# Shaping a minibinder for Cthe_0758

The target is the UPF0102 protein Cthe_0758 from Acetivibrio thermocellus.

Target sequence: MNSKVGNKNNKRAAGSIGEAAAVQFLKENNYEILETNFRYRRLGEIDIISREKDYICFVEVKARSSLGYGYPREAVNIRKQENIRRLAQIYLCKNRINDLKVRFDVVEVYMEKKGDDIEVKEISLIKNAF

Starting binder sequence: PDPIMRALRAVLERFEARRGLAPDTVIAEIEYEADDGSPATLRAEMTREAGEDFAVVTAGDDADRFRVERLARNRYRAEELTSPDRIFQFVLR

Folding the sequences together gives this model.
Amino acid sequence: MNSKVGNKNNKRAAGSIGEAAAVQFLKENNYEILETNFRYRRLGEIDIISREKDYICFVEVKARSSLGYGYPREAVNIRKQENIRRLAQIYLCKNRINDLKVRFDVVEVYMEKKGDDIEVKEISLIKNAF
Amino acid sequence: PDPIMRALRAVLERFEARRGLAPDTVIAEIEYEADDGSPATLRAEMTREAGEDFAVVTAGDDADRFRVERLARNRYRAEELTSPDRIFQFVLR
């Protein structure tokens, strides 16, 4: 992974900025963050697991350009939705969570490059996204 | 971003620029392409009720209402009142 580590540092930094912005945004909206980047075997990853009122929320974070192109609405594809549902079940079982309603949310983080910096311009939260 | 986010951003930019003015005088319109490919317009208007700020985004007979909170200079949150499925946050600079 030596060459990918060097060439991918900017992508990881941008992705990390988007996820950090999503976490802070969720906290400001009365979500309690339970875990980030939950993985299990090769099913993929849930970006943020959180609690809001009586819901446990499995949150997908999407980083986007703030330029506002005529951009088709991209739902989480069916295969990824199924993997997230499987990961959610594993998390609930592992942590013995039986008393919360389950919800799948999406946070979109719109970012703009300004010189060497990345600025977050807009964030949207879509509850019950799938 | 979706047309509602664009309309909210536009009206909030005007609202921020007019600090201290009554919000019922702050209106923005944006053009977008409807699902059938035809041109359409969203109109966003700021209102103030009982000391709270609201944005109403209308398309024809349909309207979406948002409670607006100024978090800081050039930072706003808009929470949808008719369907609490959407919350937006804007940085206006």
């Amino acid at each position: 992974m030596n060459s990918k580590v060097g060439n991918k540092n900017n992508k990881r930094a941008a992705g990390s900025i988007g996820e950090a912005a999503a976490v802070q945004f969720l906290k400001e909206n009365n979500y309690e963050i339970l875990e980030t980047n939950f993985r299990y075997r090769r099913l993929g990853e849930i970006d943020i697991i959180s609690r809001e009122k009586d819901y446990i929320c499995f949150v997908e974070v999407k980083a986007r350009s703030s330029l506002g192109y005529g951009y088709p609405r991209e739902a989480v594809n069916i295969r990824k939705q199924e993997n997230i549902r499987r990961l959610a079940q594993i998390y609930l079982c592992k942590n013995r969570i039986n008393d919360l309603k389950v919800r799948f949310d999406v946070v979109e983080v719109y970012m703009e490059k300004k010189g060497d910096d990345i600025e977050v311009k807009e964030i949207s939260l879509i509850k019950n996204a799938f | 971003p979706d047309p509602i986010m664009r309309a909210l951003r536009a009206v909030l930019e005007r609202f921020e620029a007019r600090r201290g003015l009554a919000p019922d005088t702050v209106i923005a319109e944006i053009e977008y392409e409807a699902d059938d490919g035809s041109p359409a317009t969203l109109r966003a208007e700021m209102t103030r009720e009982a000391g709270e700020d609201f944005a109403v985004v209308t398309a024809g007979d349909d309207a979406d209402r948002f409670r607006v909170e100024r978090l800081a200079r050039n930072r706003y949150r808009a929470e949808e009142l008719t369907s609490p499925d959407r919350i937006f946050q804007f940085v206006l600079r």

All structures and binding outcomes here are predicted by computation, and none is measured in a laboratory.

## The first helix and the pairing strand

Met5, in the binder's first helix, rests against target Tyr110 and Glu122. Can Met5Gln be regarded as beneficial for engagement of the target? Yes, it is predicted to be beneficial.

Gln5 gives up that packing and forms a hydrogen bond to target Glu122. A polar amide probably makes a better neighbor for this carboxylate than a nonpolar methionine does. This candidate becomes the parent, the best design so far and the base for further substitutions.

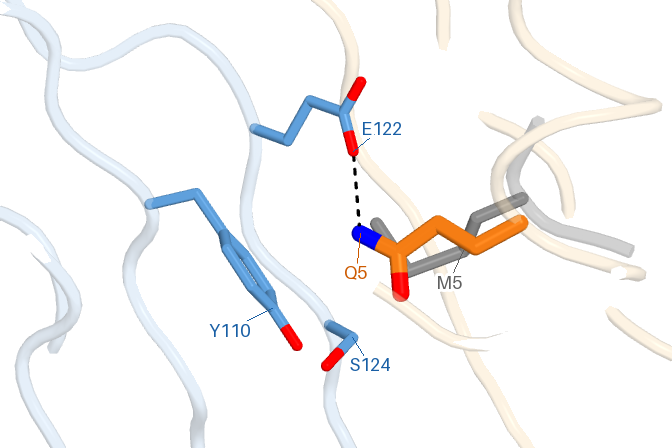
Met5Gln beside target Tyr110, Glu122 and Ser124, with the old side chain in gray, the new one in orange and target residues in blue. These views use one predicted model apiece and draw its polar contacts as dashes; the text counts only contacts that most of the models share.

Gln89 sits on the binder strand that pairs with the target, where it touches target Phe25 and shares a backbone hydrogen bond with target Ile123. Assuming the Gln89Leu candidate were built, would it beat the parent at binding the target? Most likely, yes, according to the prediction.

Leu89 keeps both contacts and also packs against target Ile123. Leucine plausibly suits the hydrophobic surface of Phe25 and Ile123 better than an amide does. The parent now carries Gln5 and Leu89.

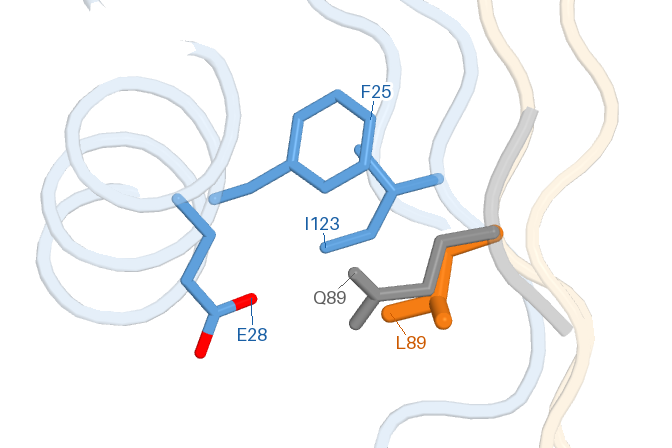
Gln89Leu with target Phe25, Glu28 and Ile123.

## The strand and its surroundings

In the binder loop leading into this strand, Asp85 makes a backbone hydrogen bond with target Lys127. Is the Asp85Asn candidate worse at binding the target than the parent? No, it is predicted to be equivalent.

Asn85 makes the same bond. The contact runs between backbones, which may explain why the side chain's charge matters so little. The parent keeps Asp85.

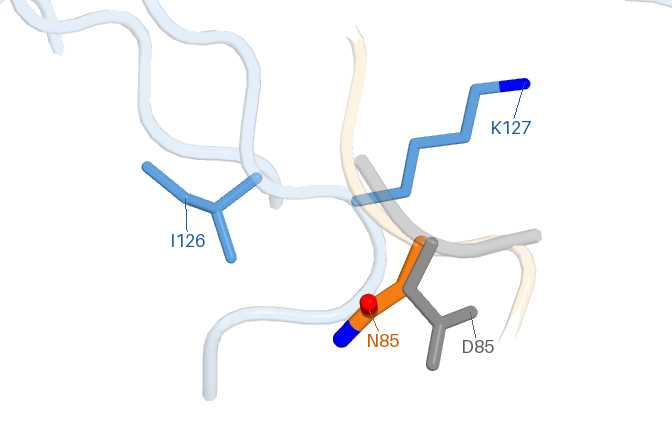
Asp85Asn near target Ile126 and Lys127.

While binder Asp85 bonds to target Lys127, binder Val91, at the strand's far end, packs and pairs backbones with target Lys121. Binder Arg93 lies near the like charges of target Lys114 and Lys121. Can Asp85Leu, Val91Glu and Arg93Phe together be regarded as beneficial? No, they are predicted to be strongly detrimental.

Leu85 adds packing against target Lys127, Glu91 retains valine's contacts, and Phe93 only grazes target Lys121. Binder Arg86 also loses contact with target Ile126. That loss, or the cost of placing a charge at position 91, could contribute, but the three effects cannot be separated.

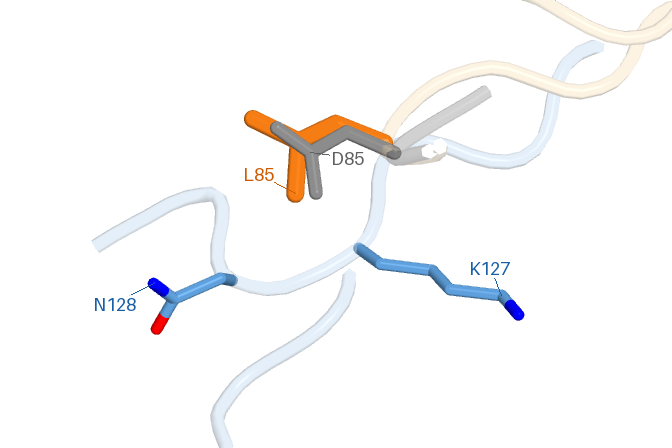
Asp85Leu with target Lys127 and Asn128.

Phe88, in the binder's pairing strand, lies against target Ser124. If the Phe88Arg candidate were built, would it bind better than the parent? Probably not; it is predicted to fall far short.

Arg88 still touches target Ser124, so the contacts do not explain the drop. One possibility is that the aromatic ring steadies the strand in a way that a flexible, charged side chain cannot.

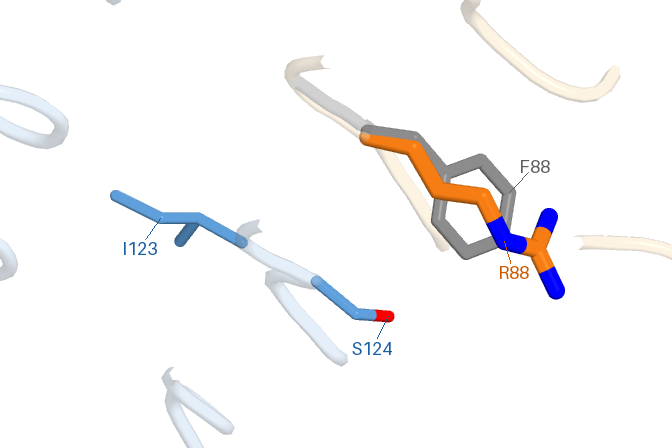
Phe88Arg alongside target Ile123 and Ser124.

From the binder's first helix, Arg9 packs and forms a salt bridge with target Glu122, and it hydrogen-bonds to the backbone of target Lys121 despite their like charges. Binder Asp85 bonds to target Lys127, and binder Leu92, just past the strand, brushes target Lys121. Is a candidate with Arg9Tyr, Asp85Leu and Leu92Met worse at binding than the parent? Yes, its predicted binding is far worse.

No reliable bound arrangement emerges, so new contacts cannot be described. Tyrosine cannot supply arginine's salt bridge, which makes it a plausible cause, though the other substitutions may share the blame.

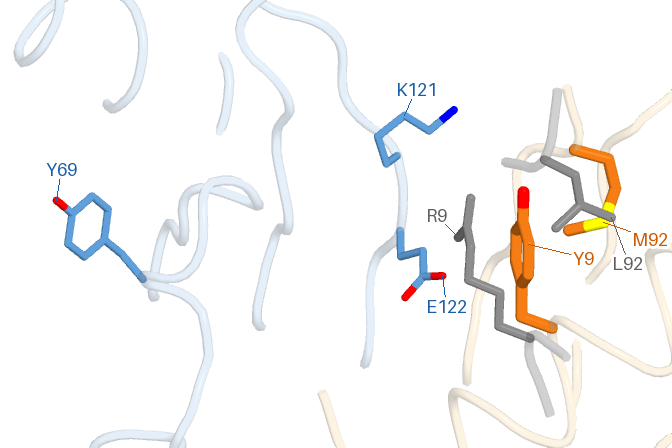
Arg9Tyr and Leu92Met with target Tyr69, Lys121 and Glu122.

On the binder strand, Ile87 nestles against target Phe25, Asn29 and Leu125 and pairs with the Leu125 backbone. Binder Arg9 holds target Lys121 and Glu122, and binder Asp85 meets target Lys127. Can Arg9Met, Asp85Glu and Ile87Met be considered helpful as a set? No, the computed effect is severely detrimental.

This candidate's placement on the target is also uncertain. It removes the charge at binder position 9 and a branched, strand-favoring residue at 87, and either could matter.

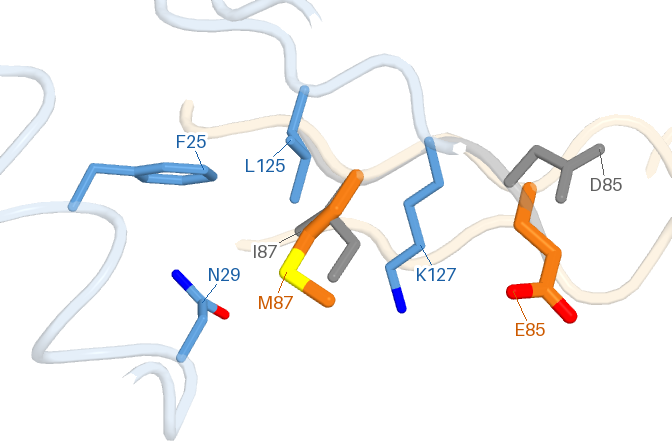
Ile87Met and Asp85Glu with target Phe25, Asn29, Leu125 and Lys127.

## The amino terminus

Binder Pro1 leans on target Tyr69 and Tyr110, binder Ile4 in the first helix has no steady target contact, and binder Leu89 covers target Phe25 and Ile123. Would a candidate built with Pro1Met, Ile4Leu and Leu89Glu beat the parent? Probably not; its modelled binding falls far short.

Met1 shifts onto target Glu122, and Leu4 still has no steady partner. Glu89 keeps its backbone bond but stops packing against target Ile123 and sits near target Glu28. Repulsion between these acids may hurt, as may the lost tyrosine contacts.

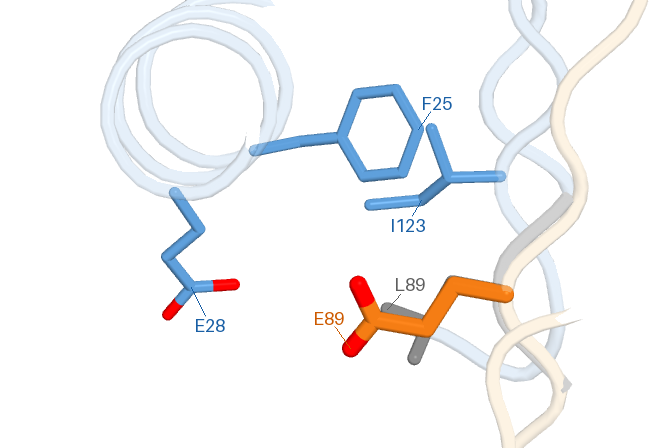
Leu89Glu among target Phe25, Glu28 and Ile123.

Pro1Met alone changes only the binder residue that touches target Tyr69 and Tyr110. Is this candidate worse at binding than the parent? Yes, it is predicted to be far worse.

Here Met1 keeps both tyrosine contacts and also reaches target Glu122, so lost packing is no explanation. Perhaps methionine sacrifices proline's rigidity while offering the acid no polar partner. This substitution could be enough to account for the previous candidate's decline, which leaves the effect of Leu89Glu uncertain.

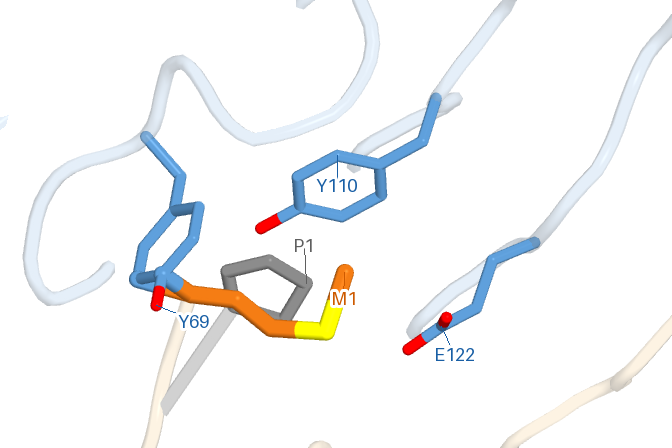
Pro1Met with target Tyr69, Tyr110 and Glu122.

Binder Pro1 touches the two target tyrosines and binder Val91 meets target Lys121, while Arg77, on another binder strand, hydrogen-bonds to target Asn29. Can Pro1Tyr, Arg77Met and Val91Leu be regarded as beneficial for engagement? No, together they are predicted to be highly detrimental.

The complex has no dependable predicted geometry. Methionine cannot donate arginine's hydrogen bond, tyrosine is much bulkier than proline, and leucine favors strands less than valine does. Any of these might contribute.

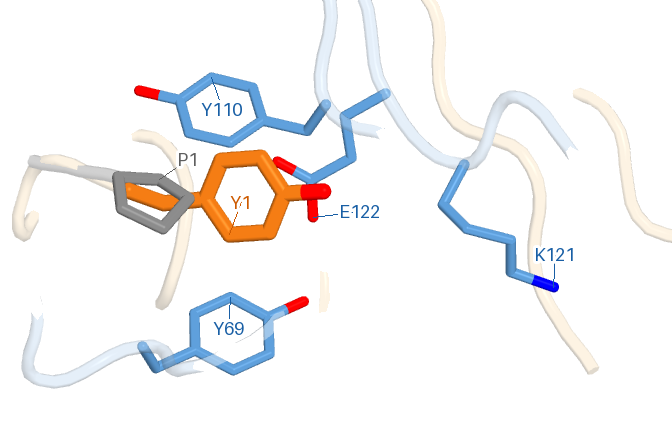
Pro1Tyr, with the candidate laid onto the parent's pose, near target Tyr69, Tyr110, Lys121 and Glu122.

The parent still has Pro1 against target Tyr69 and Tyr110. Assuming the Pro1Lys candidate were built, would it bind better? Probably not; the two are predicted to be even.

Lys1 retains that packing and adds a backbone hydrogen bond with target Tyr71 and a salt bridge with target Glu122. These gains may just repay the loss of proline's rigidity, which would fit the poorer showing of uncharged methionine. The parent is unchanged.

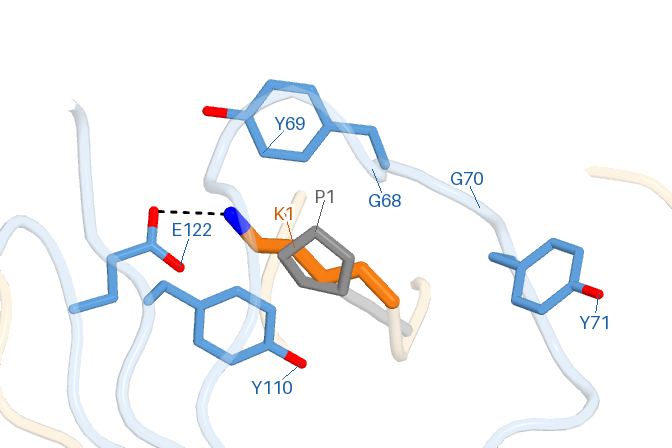
Pro1Lys with target Tyr69, Tyr71, Tyr110 and Glu122.

## The approach loop and the hydrophobic patch

Binder Pro84, in the loop before the pairing strand, makes only glancing contact with target Lys127. Is the Pro84Asp candidate a worse binder than the parent? No, it is computed to be equivalent.

Asp84 is just as peripheral and forms no salt bridge with the lysine. An opposite charge nearby seems to offer little unless the side chains actually engage. Pro84 stays.

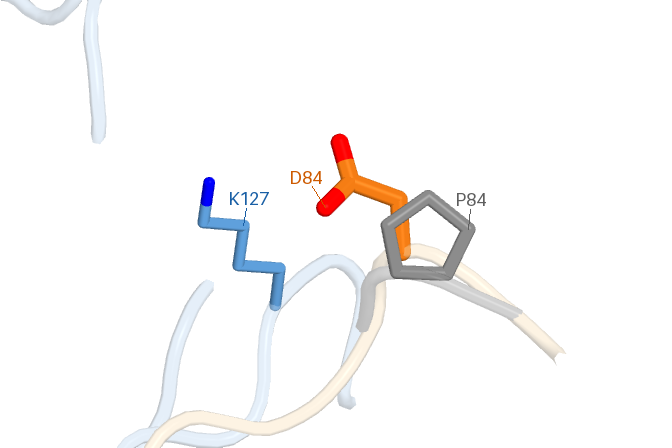
Pro84Asp near target Lys127.

Next along the binder loop, Asp85 has its backbone bond to target Lys127. Can Asp85Gln be counted as beneficial? No, it is predicted to be inconsequential.

Gln85 preserves the bond, as asparagine does, suggesting that this position accepts polar side chains of differing length and charge. The substitution is not carried forward.

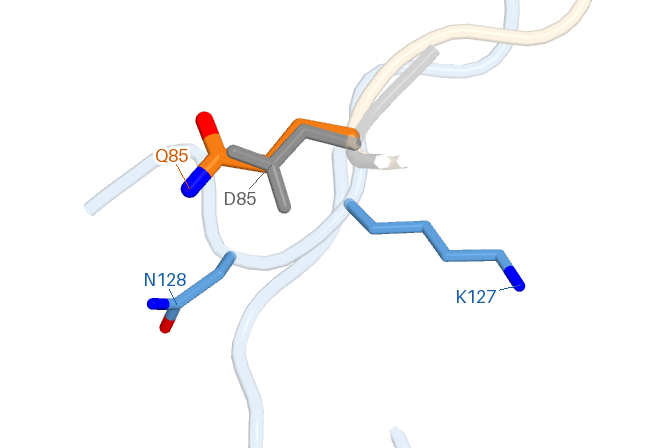
Asp85Gln beside target Lys127 and Asn128.

Binder Leu89 fits against target Phe25 and Ile123. Would the Leu89Tyr candidate, if built, outdo the parent at binding? Probably not; it is expected to fall short.

Tyr89 touches the same residues and keeps the backbone bond, so the contacts alone give no reason. Since leucine also outperforms glutamine, this patch seems to prefer a fully nonpolar side chain of moderate size.

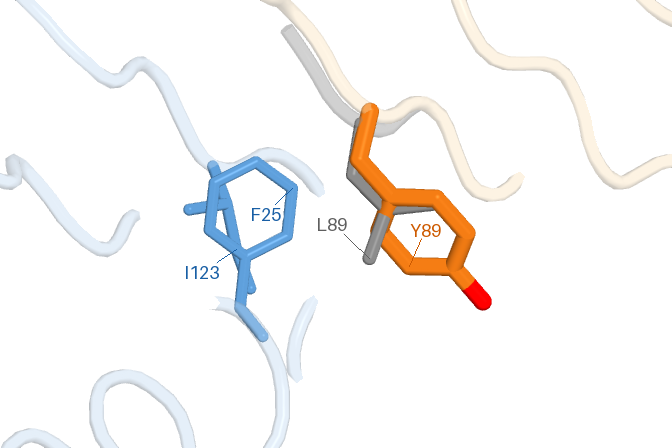
Leu89Tyr with target Phe25 and Ile123.

Binder Arg86 opens the strand against target Ile126, binder Ile87 contacts target Phe25, Asn29 and Leu125, and binder Leu92 skims target Lys121. Is a candidate with Arg86Ala, Ile87Val and Leu92Met worse at binding than the parent? Yes, the prediction is much worse.

Ala86 scarcely reaches target Leu125 and Ile126, Val87 loses target Asn29, and Met92 remains marginal. Elsewhere, binder Gln5 gains a hydrogen bond to target Arg73, and binder Arg9 no longer sits close to the charge of target Lys121. Shortening two adjacent strand residues probably costs more in packing than these shifts return, although neither is tested alone.

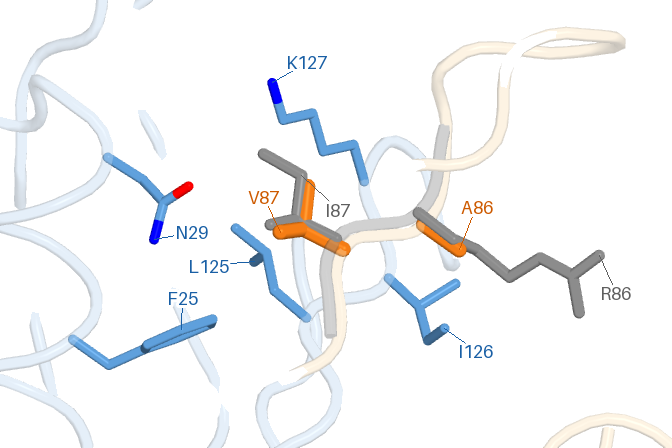
Ile87Val and Arg86Ala with target Phe25, Asn29, Leu125, Ile126 and Lys127.

## Around target Lys121 and Glu122

In the parent, Pro1 rests on target Tyr69 and Tyr110, Asp85 bonds to target Lys127, and Val91 packs and pairs with target Lys121. Can Pro1Lys, Asp85Asn and Val91Ile together be regarded as beneficial for engagement? Yes, the combination is predicted to be beneficial.

Lys1 pairs with the backbone of target Tyr69, touches target Tyr110 and forms a salt bridge with target Glu122. Asn85 packs against target Lys127 in place of the backbone bond. Ile91 keeps valine's contacts and adds target Val120, while binder Arg93 gains a backbone hydrogen bond to target Lys121.

Pro1Lys and Asp85Asn are each neutral alone, so the extra hydrophobic reach of isoleucine is an appealing explanation. However, Val91Ile is never isolated, and the gain may depend on the combination. All three substitutions pass into the parent.

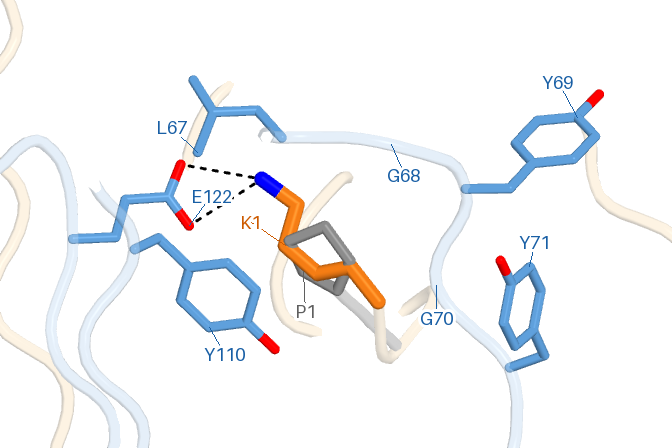
Pro1Lys with the target loop from Leu67 to Tyr71 and target Tyr110 and Glu122.

Binder Arg9 still forms a salt bridge with target Glu122 and bonds to the backbone of target Lys121, close to that lysine's positive charge. Assuming the Arg9Ile candidate were built, would it beat the new parent? Probably not; its predicted binding falls far short.

Ile9 hardly reaches target Glu122, both polar interactions disappear, and binder Lys1 loses its contact with target Tyr110. Arginine's length and bonding apparently outweigh any repulsion from the lysine, which also fits the poor results of the candidates containing Tyr9 or Met9. Arg9 stays.

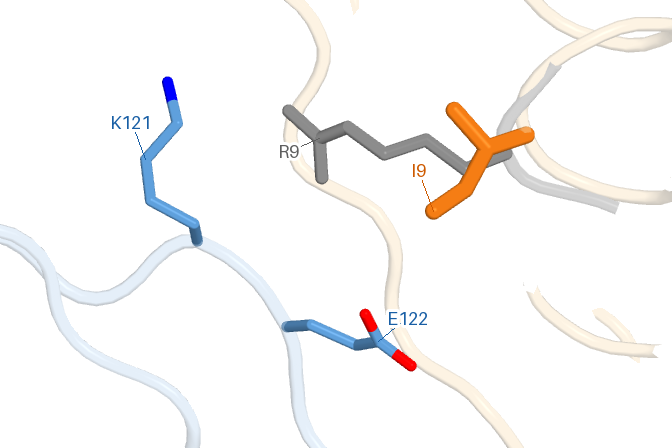
Arg9Ile with target Lys121 and Glu122.

## The whole interface

The best design overall carries Pro1Lys, Met5Gln, Asp85Asn, Gln89Leu and Val91Ile. It is predicted to bind far better than the starting design, and its interface is modelled with confidence.

Final binder sequence: KDPIQRALRAVLERFEARRGLAPDTVIAEIEYEADDGSPATLRAEMTREAGEDFAVVTAGDDADRFRVERLARNRYRAEELTSPNRIFLFILR

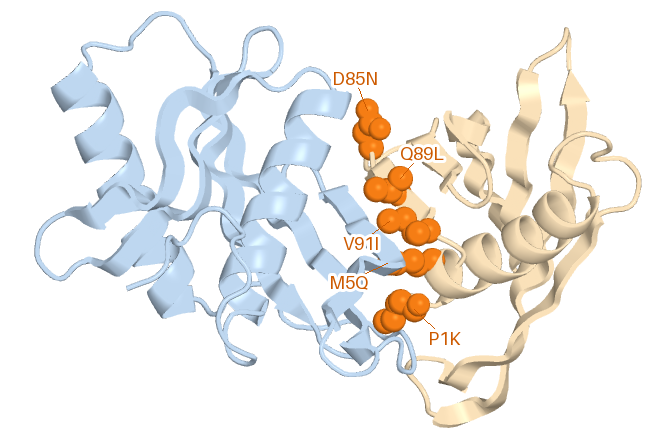
The final complex, with the target in pale blue, the binder in pale orange and the side chains that differ from the start as orange spheres.

The predictions favor a binder strand whose positions 87, 89 and 91 pair with the backbone of target Leu125, Ile123 and Lys121 and carry branched, nonpolar side chains. The evidence is clearest for binder Leu89, which beats both glutamine and tyrosine. Support for Ile87, Ile91 and the long side chain of Arg86 comes only from combined substitutions. Binder Phe88 is strongly preferred over arginine.

Around target Glu122, the predictions favor polar and positive partners: arginine at binder position 9 and glutamine at 5, with either lysine or proline at 1. The approach loop is more forgiving, accepting aspartate at binder position 84 and asparagine or glutamine at 85.

The choices to avoid, on these predictions, are methionine at binder position 1 or 5, removal of the Arg9 salt bridge, arginine at 88 and tyrosine at 89. Acidic residues at 89 or 91 and shorter side chains at 86 and 87 also call for caution, though they appear only alongside other substitutions.